# Fitting a helical minibinder to a SnoaL-like protein

A tyrosine on one strand of the target, a SnoaL-like domain-containing protein from Rachicladosporium, lies where both helices of a 72-residue minibinder meet its surface. Around this ring, the site combines aromatic and acidic residues on strands with loops and a nonpolar helical patch.

Target sequence: MPTAQAFVHDGNWDGETDGNQAMKFMGNYTRNYVDNRDFMKADAKIFDKWHTKDFVFQKSDGTRTSGADDTTKALQEVYAIFSGGHKHRPTSLACWEEKDGSITMFGHAKVYVGFEGHDKTITDDDGDKWNAVMEGGFRFWYVKDGSGVDGIKIKETRIYADPMPAIGYALKNGILSPKDLGLA

Starting binder sequence: HRDFEDDDELVDEAISEVVRDAEAYERAYRRAWRSLYRGSDDADEDIADLRRAFRRFRRSFQDLFQLLRRLN

Computed backbone of the complex, before any changes:
């Protein structure tokens, strides 16, 4: 069943991804909620625009949160160290509708991160400069919801980042100490 | 040769491999993070294990992508 309707895409968001409901949604979500740090506003109306009320977020260590307050806090914690910002650039994406009308998505991305006050030597394909780049996998589940952006909402997100390029940079440059890792 | 039920089984198996590798990655992540925090003598080995688990997860994930591309 997934094989008959899978949408498969290589590379960044573009006109091809705009033609698929979940891909268009995720492109907008990535740009307008994640990369612009809308979760820093801690506003339930902003959260509910994108997510179901019972939304589940799973971090790379397997820990989970549910709902707006706990998930917003978890997102703030995940990205807090990146004082110079972050940008997600997809490299591979696939999604399909399930029999029940829900949508499953798998993706892989580069995650560019910045640290204020440190020289940036990595240039992305937009010409923006960064201190480190990680790779990460992600899984998304969506439900149809007429009140959601593009008629859907995210029900669950799981992330699987390789943190060591960013954490290694931060340790080398005195941005973090090993003790700081235990407080995260 | 193949029908859609056989393709669904292949995709389900590929998804199962991604899930197994994701779970192994989650365990390796927790172990590496703890070793770093504690300054354990095992920290270098646990970091290397985390990076291997991530690469295995990436490979099973790419296998799923290649399968989906071939079947579409």
């Amino acid at each position: 069943m997934p094989t008959a309707q899978a949408f498969v895409h290589d590379g960044n968001w573009d006109g091809e991804t705009d033609g698929n409901q979940a891909m268009k949604f995720m492109g907008n979500y990535t740009r307008n909620y994640v990369d612009n740090r809308d979760f820093m506003k801690a506003d339930a109306k902003i959260f509910d625009k994108w997510h179901t009320k019972d939304f589940v977020f799973q971090k790379s260590d397997g820990t989970r949160t549910s709902g707006a307050d706990d998930t917003t806090k978890a997102l703030q914690e995940v990205y807090a160290i990146f004082s110079g910002g972050h940008k997600h650039r997809p490299t591979s994406l696939a999604c399909w509708e399930e029999k029940d009308g829900s949508i499953t998505m798998f993706g892989h991305a580069k995650v560019y991160v910045g640290f204020e006050g440190h020289d940036k030597t990595i240039t992305d394909d937009d010409g923006d400069k960064w201190n480190a780049v990680m790779e990460g996998g992600f899984r998304f589940w969506y439900v149809k919801d007429g009140s959601g952006v593009d008629g859907i909402k995210i029900k669950e997100t799981r992330i699987y980042a390789d943190p060591m390029p960013a954490i290694g940079y931060a340790l080398k440059n005195g941005i973090l100490s090993p003790k700081d890792l235990g407080l995260a | 040769h193949r029908d859609f039920e056989d393709d669904d089984e292949l995709v389900d198996e590929a998804i199962s491999e991604v899930v197994r590798d994701a779970e192994a990655y989650e365990r390796a992540y927790r172990r590496a993070w703890r070793s770093l925090y504690r300054g354990s003598d095992d920290a270098d080995e646990d970091i290397a294990d985390l990076r291997r688990a991530f690469r295995r997860f990436r490979r099973s994930f790419q296998d799923l992508f290649q399968l989906l591309r071939r079947l579409n």

The tyrosine is target Tyr160. All structures and effects on binding described here are computed, not measured. Each variant mutates the binder and is compared with the working design, the best sequence up to that point. Mutated residues always belong to the binder, and the partners they touch belong to the target.

## Arg30Asn + Arg51Met + Arg58Met

Arg30 on helix 1 hydrogen-bonds to the backbone of target Asp61, while Arg51 and Arg58 on helix 2 form salt bridges with Asp162 and Glu135. Replacing all three lowers predicted affinity, so the starting sequence stays. Met58 still touches target His108, but Asn30 only grazes Asp61 and Met51 has no lasting partner. Lost polar interactions probably contribute, although no single mutation can be blamed.

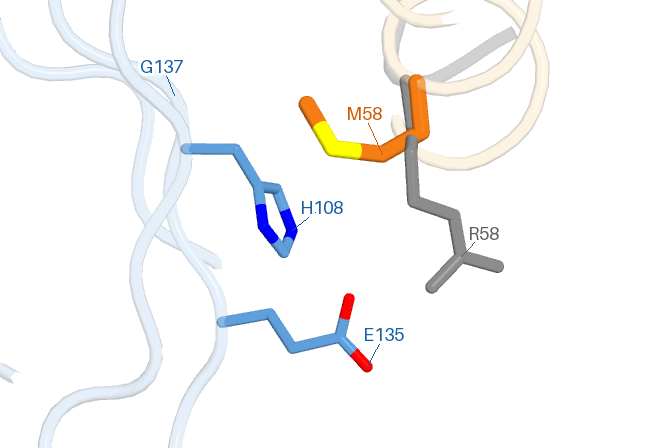
Arg58Met, with the old side chain gray, the new one orange, and target His108, Glu135 and Gly137 blue. Throughout, dashed lines are the polar contacts of just the one model drawn; the description keeps to bonds found in a majority of the models.

## Ala22Val + Phe54Trp + Phe61His

Ala22 on helix 1 touches target Tyr160. On helix 2, Phe54 rests against Glu135, Gly136 and Asp162, and Phe61 covers Phe106 through His108. The variant ranks about level and is set aside. Val22 and His61 keep the same partners, while Trp54 trades Gly136 for His108 and hydrogen-bonds to the Tyr160 backbone. Largely preserved packing may explain the tie.

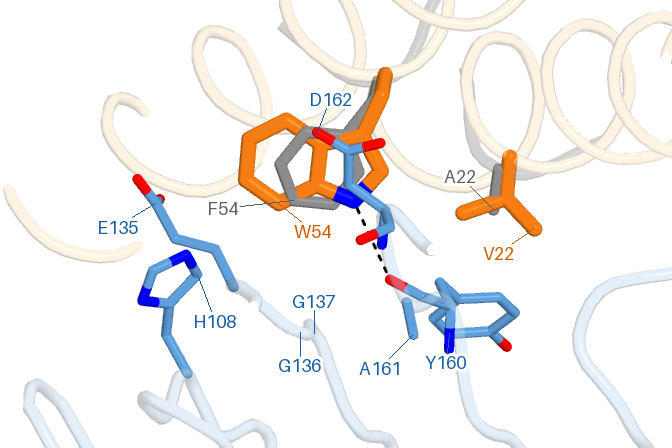
Phe54Trp and Ala22Val near target His108, Glu135, Tyr160 and Asp162.

## Phe65Val + Arg69Tyr + Asn72Met

Near the binder's C-terminus, Phe65 covers target Ser92 through Ala94 and Phe106, Arg69 pairs with Asp10, and Asn72 hydrogen-bonds to the Ala6 backbone. Predicted affinity is essentially unchanged, and the mutations are not kept. Val65 makes only glancing contacts, but Tyr69 and Met72 both meet target Val8, and Tyr69 hydrogen-bonds to Asp10. Gains and losses may cancel.

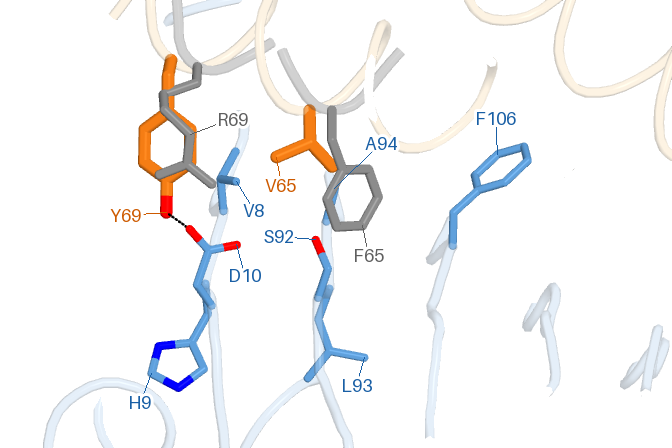
Phe65Val and Arg69Tyr with target Val8, Asp10, Ser92 and Phe106.

## Leu71Tyr

Leu71, at the end of helix 2, touches target Thr3. Tyrosine is computed to be neutral here, and leucine stays. The ring meets the same loop residue, which suggests that extra bulk finds little to do at this edge.

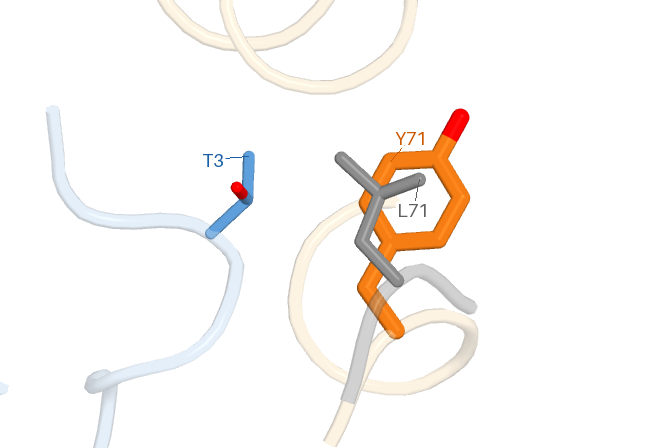
Leu71Tyr beside target Thr3.

## Glu26Ile

Glu26 on helix 1 hydrogen-bonds to target Gln58 and touches Gly62 and Tyr160. With isoleucine, predicted affinity is much higher, and this variant becomes the working design.

Ile26 retains only the Gly62 contact, while packing shifts elsewhere: binder Ile15, for example, now reaches target Phe106. The contacts alone do not explain so large a gain. One possibility is that glutamate pays more to shed water near target Asp61 than its hydrogen bond returns, a cost that a compact nonpolar side chain avoids.

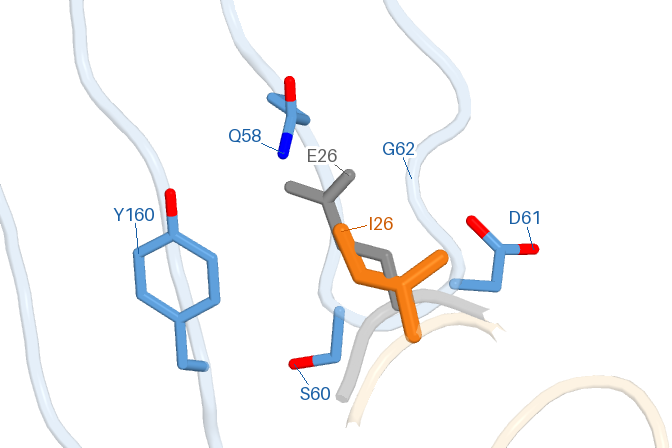
Glu26Ile among target Gln58, Asp61, Gly62 and Tyr160.

## Ile26Phe + Tyr37Phe + Arg51Gln

Ile26 touches target Gly62, and Tyr37, farther along helix 1, meets Lys179, Leu181 and Gly182. Arg51 pairs with Asp162 and lies against Met164. By the model, this variant is far less likely to bind, and it is dropped. Phe26 spreads over target Ser60 through Gly62 and Tyr160, but Phe37 keeps only Gly182 and Gln51 disengages. The missing salt bridge and crowding at position 26 are both plausible causes.

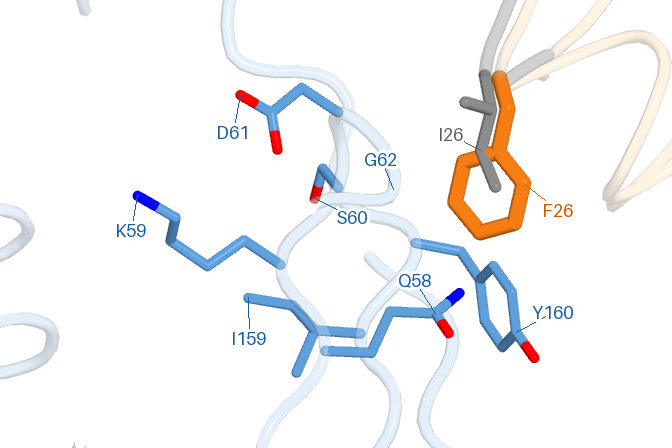
Ile26Phe with target Ser60, Asp61, Gly62 and Tyr160.

## Val18Ile + Leu36Val + Phe54Tyr

On helix 1, Val18 just brushes target Phe106, and Leu36 touches Met164 and Leu181. Phe54 lies against Glu135, Gly136 and Asp162. The ranking hardly moves, so the working design stands. Ile18 reaches Phe106, and Tyr54 hydrogen-bonds to His108, Glu135 and the Gly136 backbone, while Val36 loses Met164. The new bonds may only repay the cost of taking a hydroxyl out of water.

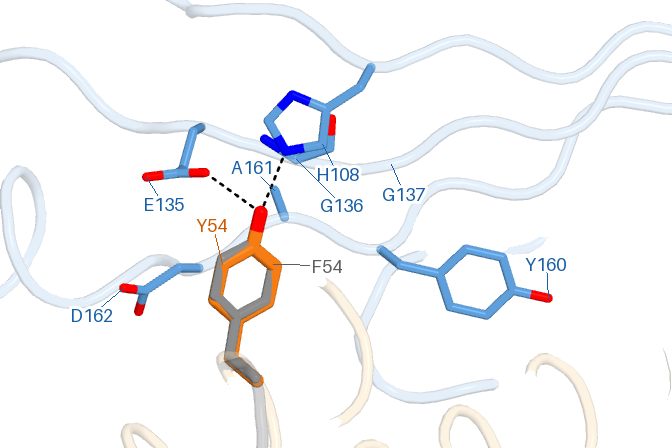
Phe54Tyr near target His108, Glu135, Gly136 and Asp162.

## Ile26Tyr + Arg58Ile + Leu64Lys

Ile26 sits against target Gly62, while on helix 2 Arg58 pairs with Glu135 and Leu64 touches Phe106. The combination is predicted to destabilize the complex greatly and is discarded. Tyr26 hydrogen-bonds to Gln58 and Tyr160, Ile58 meets His108, and Lys64 makes no persistent contact. A ring at position 26 may be too bulky, or a charge may be a poor replacement for leucine beside Phe106.

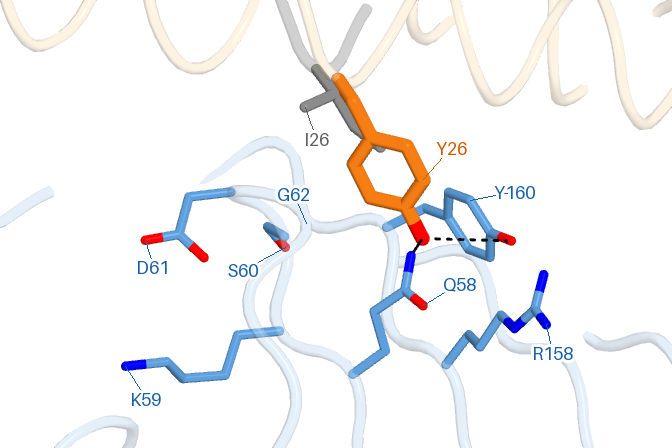
Ile26Tyr with target Gln58, Ser60, Gly62 and Tyr160.

## Asp8Ile + Arg51Phe + Arg58Asn

Asp8, early in helix 1, touches target Met1, and the two arginines form their salt bridges with Asp162 and Glu135. This variant ranks far lower and is not kept. The model cannot place the binder reliably, so its new contacts are unknown. Removing both positive charges opposite the acidic residues is a possible cause.

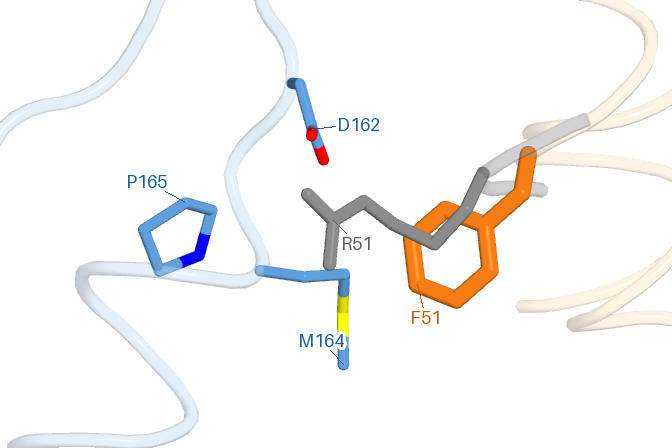
Arg51Phe with target Asp162, Met164 and Pro165.

## Phe54His

Phe54, which lies against target Glu135, Gly136 and Asp162, now changes alone. The mutation is computed to be unfavorable, and phenylalanine stays. His54 gains a hydrogen bond to the Tyr160 backbone but loses Gly136. Since variants carrying tryptophan or tyrosine hold level, the likely drawback is histidine's smaller, more polar ring.

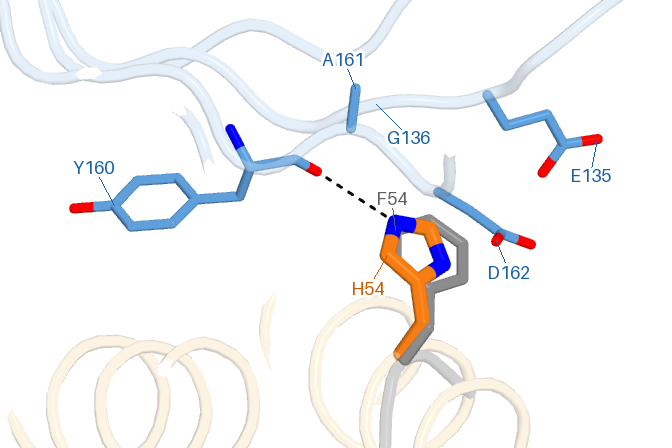
Phe54His near target Glu135, Gly136, Tyr160 and Asp162.

## Tyr25Ser + Tyr29Met + Phe54Met

On helix 1, Tyr25 touches target Tyr160 and hydrogen-bonds to the Ala161 backbone, while Tyr29 meets Ser60, Asp61 and Pro163. Phe54 covers Glu135, Gly136 and Asp162. Predicted affinity is much lower without these rings, so they are retained. Met29 keeps its predecessor's partners, but Ser25 scarcely reaches Tyr160 and Met54 shifts to Ala161 and Asp162. Reduced aromatic packing probably matters, though the individual effects cannot be separated.

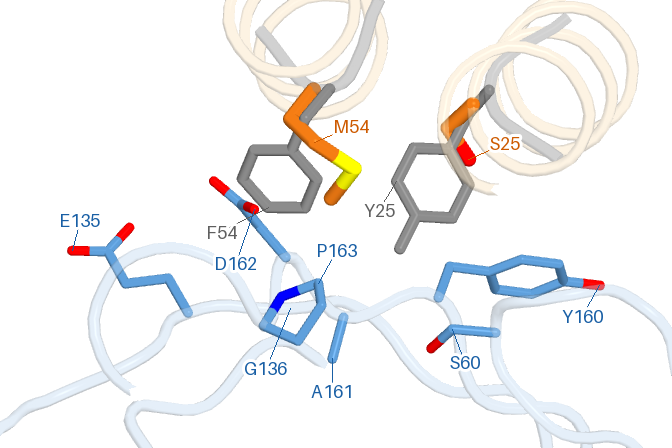
Phe54Met and Tyr25Ser with target Glu135, Tyr160, Ala161 and Asp162.

## Ile47Val + Phe54Tyr + Asn72Glu

Ile47 on helix 2 touches target Met164, Phe54 meets Glu135, Gly136 and Asp162, and the terminal Asn72 contacts Gln5 and Ala6. The model finds this variant about as likely to bind, and it is not adopted. Val47 keeps Met164, Glu72 moves to Val8, and Tyr54 again hydrogen-bonds to His108, Glu135 and Gly136. In a second setting, those extra bonds come with no net gain.

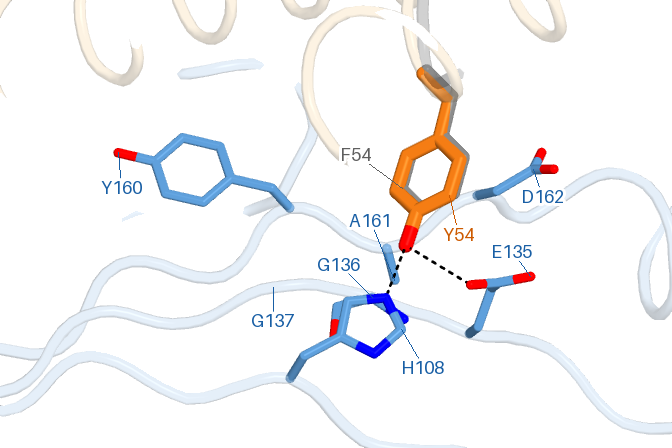
Phe54Tyr among target His108, Glu135, Gly136 and Asp162.

## Val18Ile + Trp33Met + Arg58Met

Val18 lies at the limit of contact with target Phe106. Trp33 on helix 1 touches Pro163, Ile167 and Leu181 and hydrogen-bonds to the Leu181 backbone, while Arg58 pairs with Glu135. Together the mutations are predicted to stabilize the complex, and all three join Ile26 in the working design.

Ile18 now rests on Phe106, Met33 keeps only Ile167, and Met58 lies across His108, Gly136 and Gly137. Glycines leave a strand's backbone exposed, which may suit a flexible nonpolar side chain. Better packing on the strands plausibly outweighs the lost polar bonds, but Ile18 and Met58 each also occur in variants that bring no gain, so the credit stays with the set.

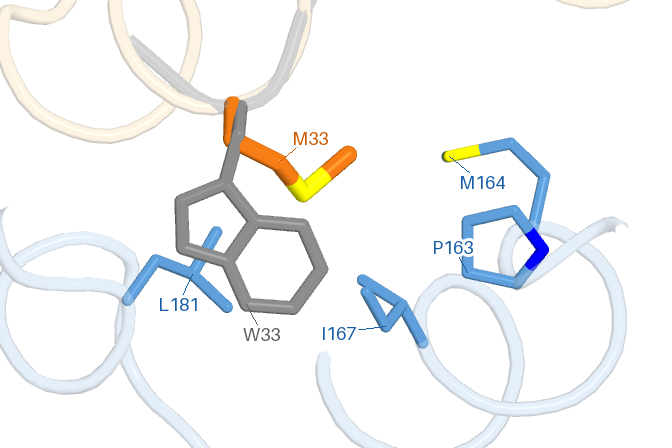
Trp33Met with target Pro163, Met164, Ile167 and Leu181.

## Ile47Ala

Ile47 has target Met164 as its partner. Trimming it to alanine leaves predicted affinity about the same, and isoleucine remains. Ala47 still touches Met164, suggesting that this contact needs little side chain.

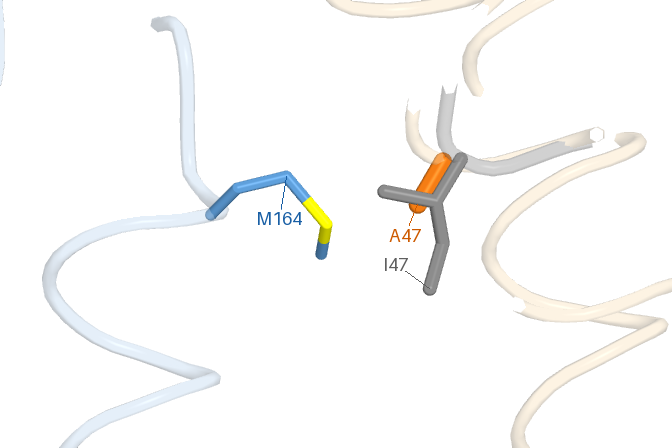
Ile47Ala beside target Met164.

## Tyr25Phe + Gly39Leu + Ile47Val

Tyr25 contacts target Ser60, Tyr160 and Ala161, and Ile47 touches Met164. Gly39, in the loop between the helices, has no regular partner. The variant ranks alongside the working design and does not replace it. Phe25 keeps Tyr160 but loses the hydrogen bond to Ala161, Leu39 reaches Pro178, and Val47 retains Met164. The ring at position 25 may matter more than its hydroxyl, unless the new loop contact masks a loss.

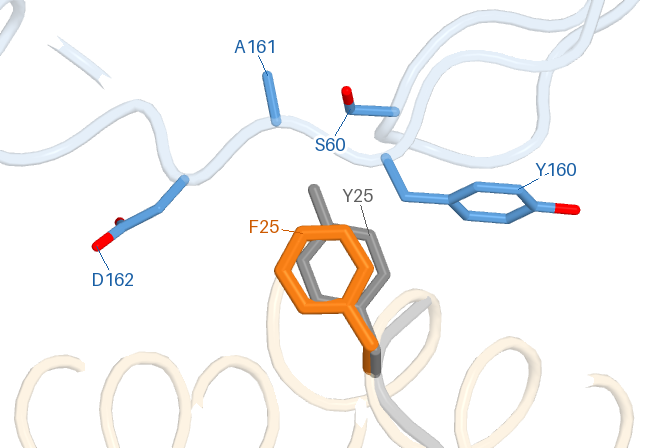
Tyr25Phe with target Ser60, Tyr160, Ala161 and Asp162.

## Asp12Arg

Asp12 on helix 1 touches target Met1. Reversing its charge has no appreciable computed effect, so aspartate stays. Arg12 meets the same residue, and this peripheral position seems indifferent to the sign of the charge.

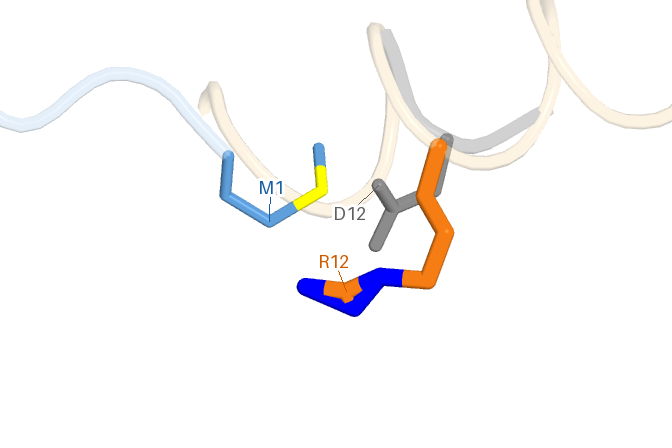
Asp12Arg beside target Met1.

## Arg34Ile + Leu36Ala + Arg69Val

Arg34 on helix 1 makes no sustained contact, whereas nearby Leu36 touches target Met164 and Leu181. Arg69 on helix 2 meets Val8 and pairs with Asp10. The variant ranks lower and is set aside. Ile34 stays clear of the target, Ala36 only skims Pro178 and Leu181, and Val69 hardly reaches Val8. Variants with Val36 or Tyr69 keep some contact and hold level, so the fuller withdrawal here may explain the decline.

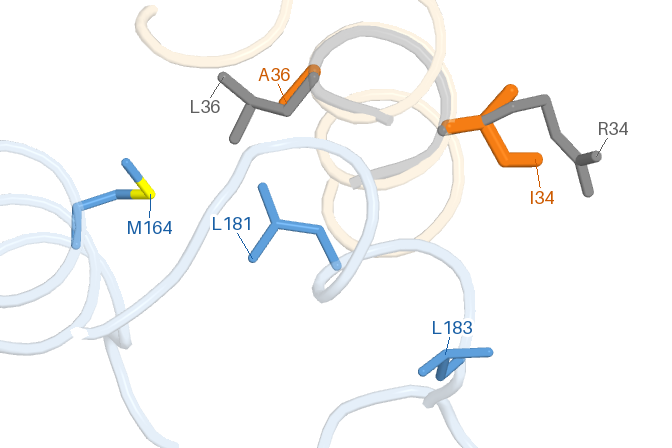
Leu36Ala and Arg34Ile with target Met164, Leu181 and Leu183.

## Val18Ile + Glu26Ile + Trp33Met + Arg58Met

The best design overall carries these four mutations. It ranks far higher than the starting binder, and its interface is predicted with confidence.

Final binder sequence: HRDFEDDDELVDEAISEIVRDAEAYIRAYRRAMRSLYRGSDDADEDIADLRRAFRRFMRSFQDLFQLLRRLN

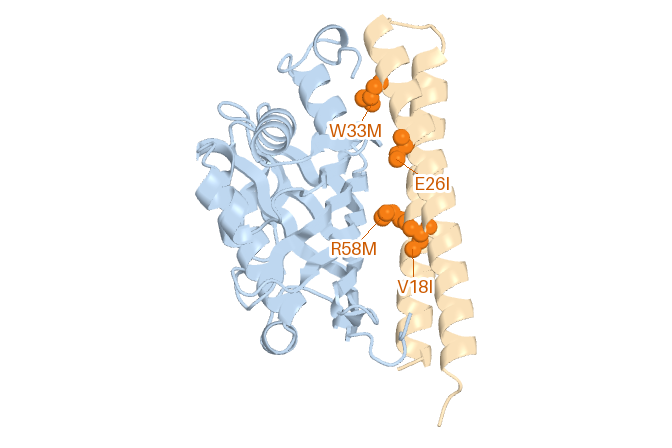
The whole final complex, with the target pale blue, the binder pale orange and the side chains that differ from the start as orange spheres.

## What the target wants from a binder

The predictions favor nonpolar coverage of the target's strands. Binder Ile15, Ile18, Phe61, Leu64 and Phe65 surround target Phe106, Met58 lies over Gly136 and Gly137, and Tyr25 and Phe57 meet Tyr160. Toward the binder's connecting loop, Met33 and Leu36 cover the target's nonpolar helical patch.

The clearest preferences come from single mutations: compact, nonpolar isoleucine over glutamate at binder position 26, and phenylalanine over histidine at 54, where tyrosine and tryptophan also appear tolerated. Combined mutations suggest keeping a ring at 25 and keeping Arg51 opposite target Asp162, since every variant lacking that arginine ranks lower. The salt bridge at 58 can be given up, and positions 12, 47 and 71 accept the replacements tried.

With the caution that these mutations are never isolated, the predictions argue against bulky rings at 26, lysine at 64, and shortening both 36 and 69. They also give little reason to add hydrogen bonds for their own sake, since the largest predicted gain comes from a mutation that removes one.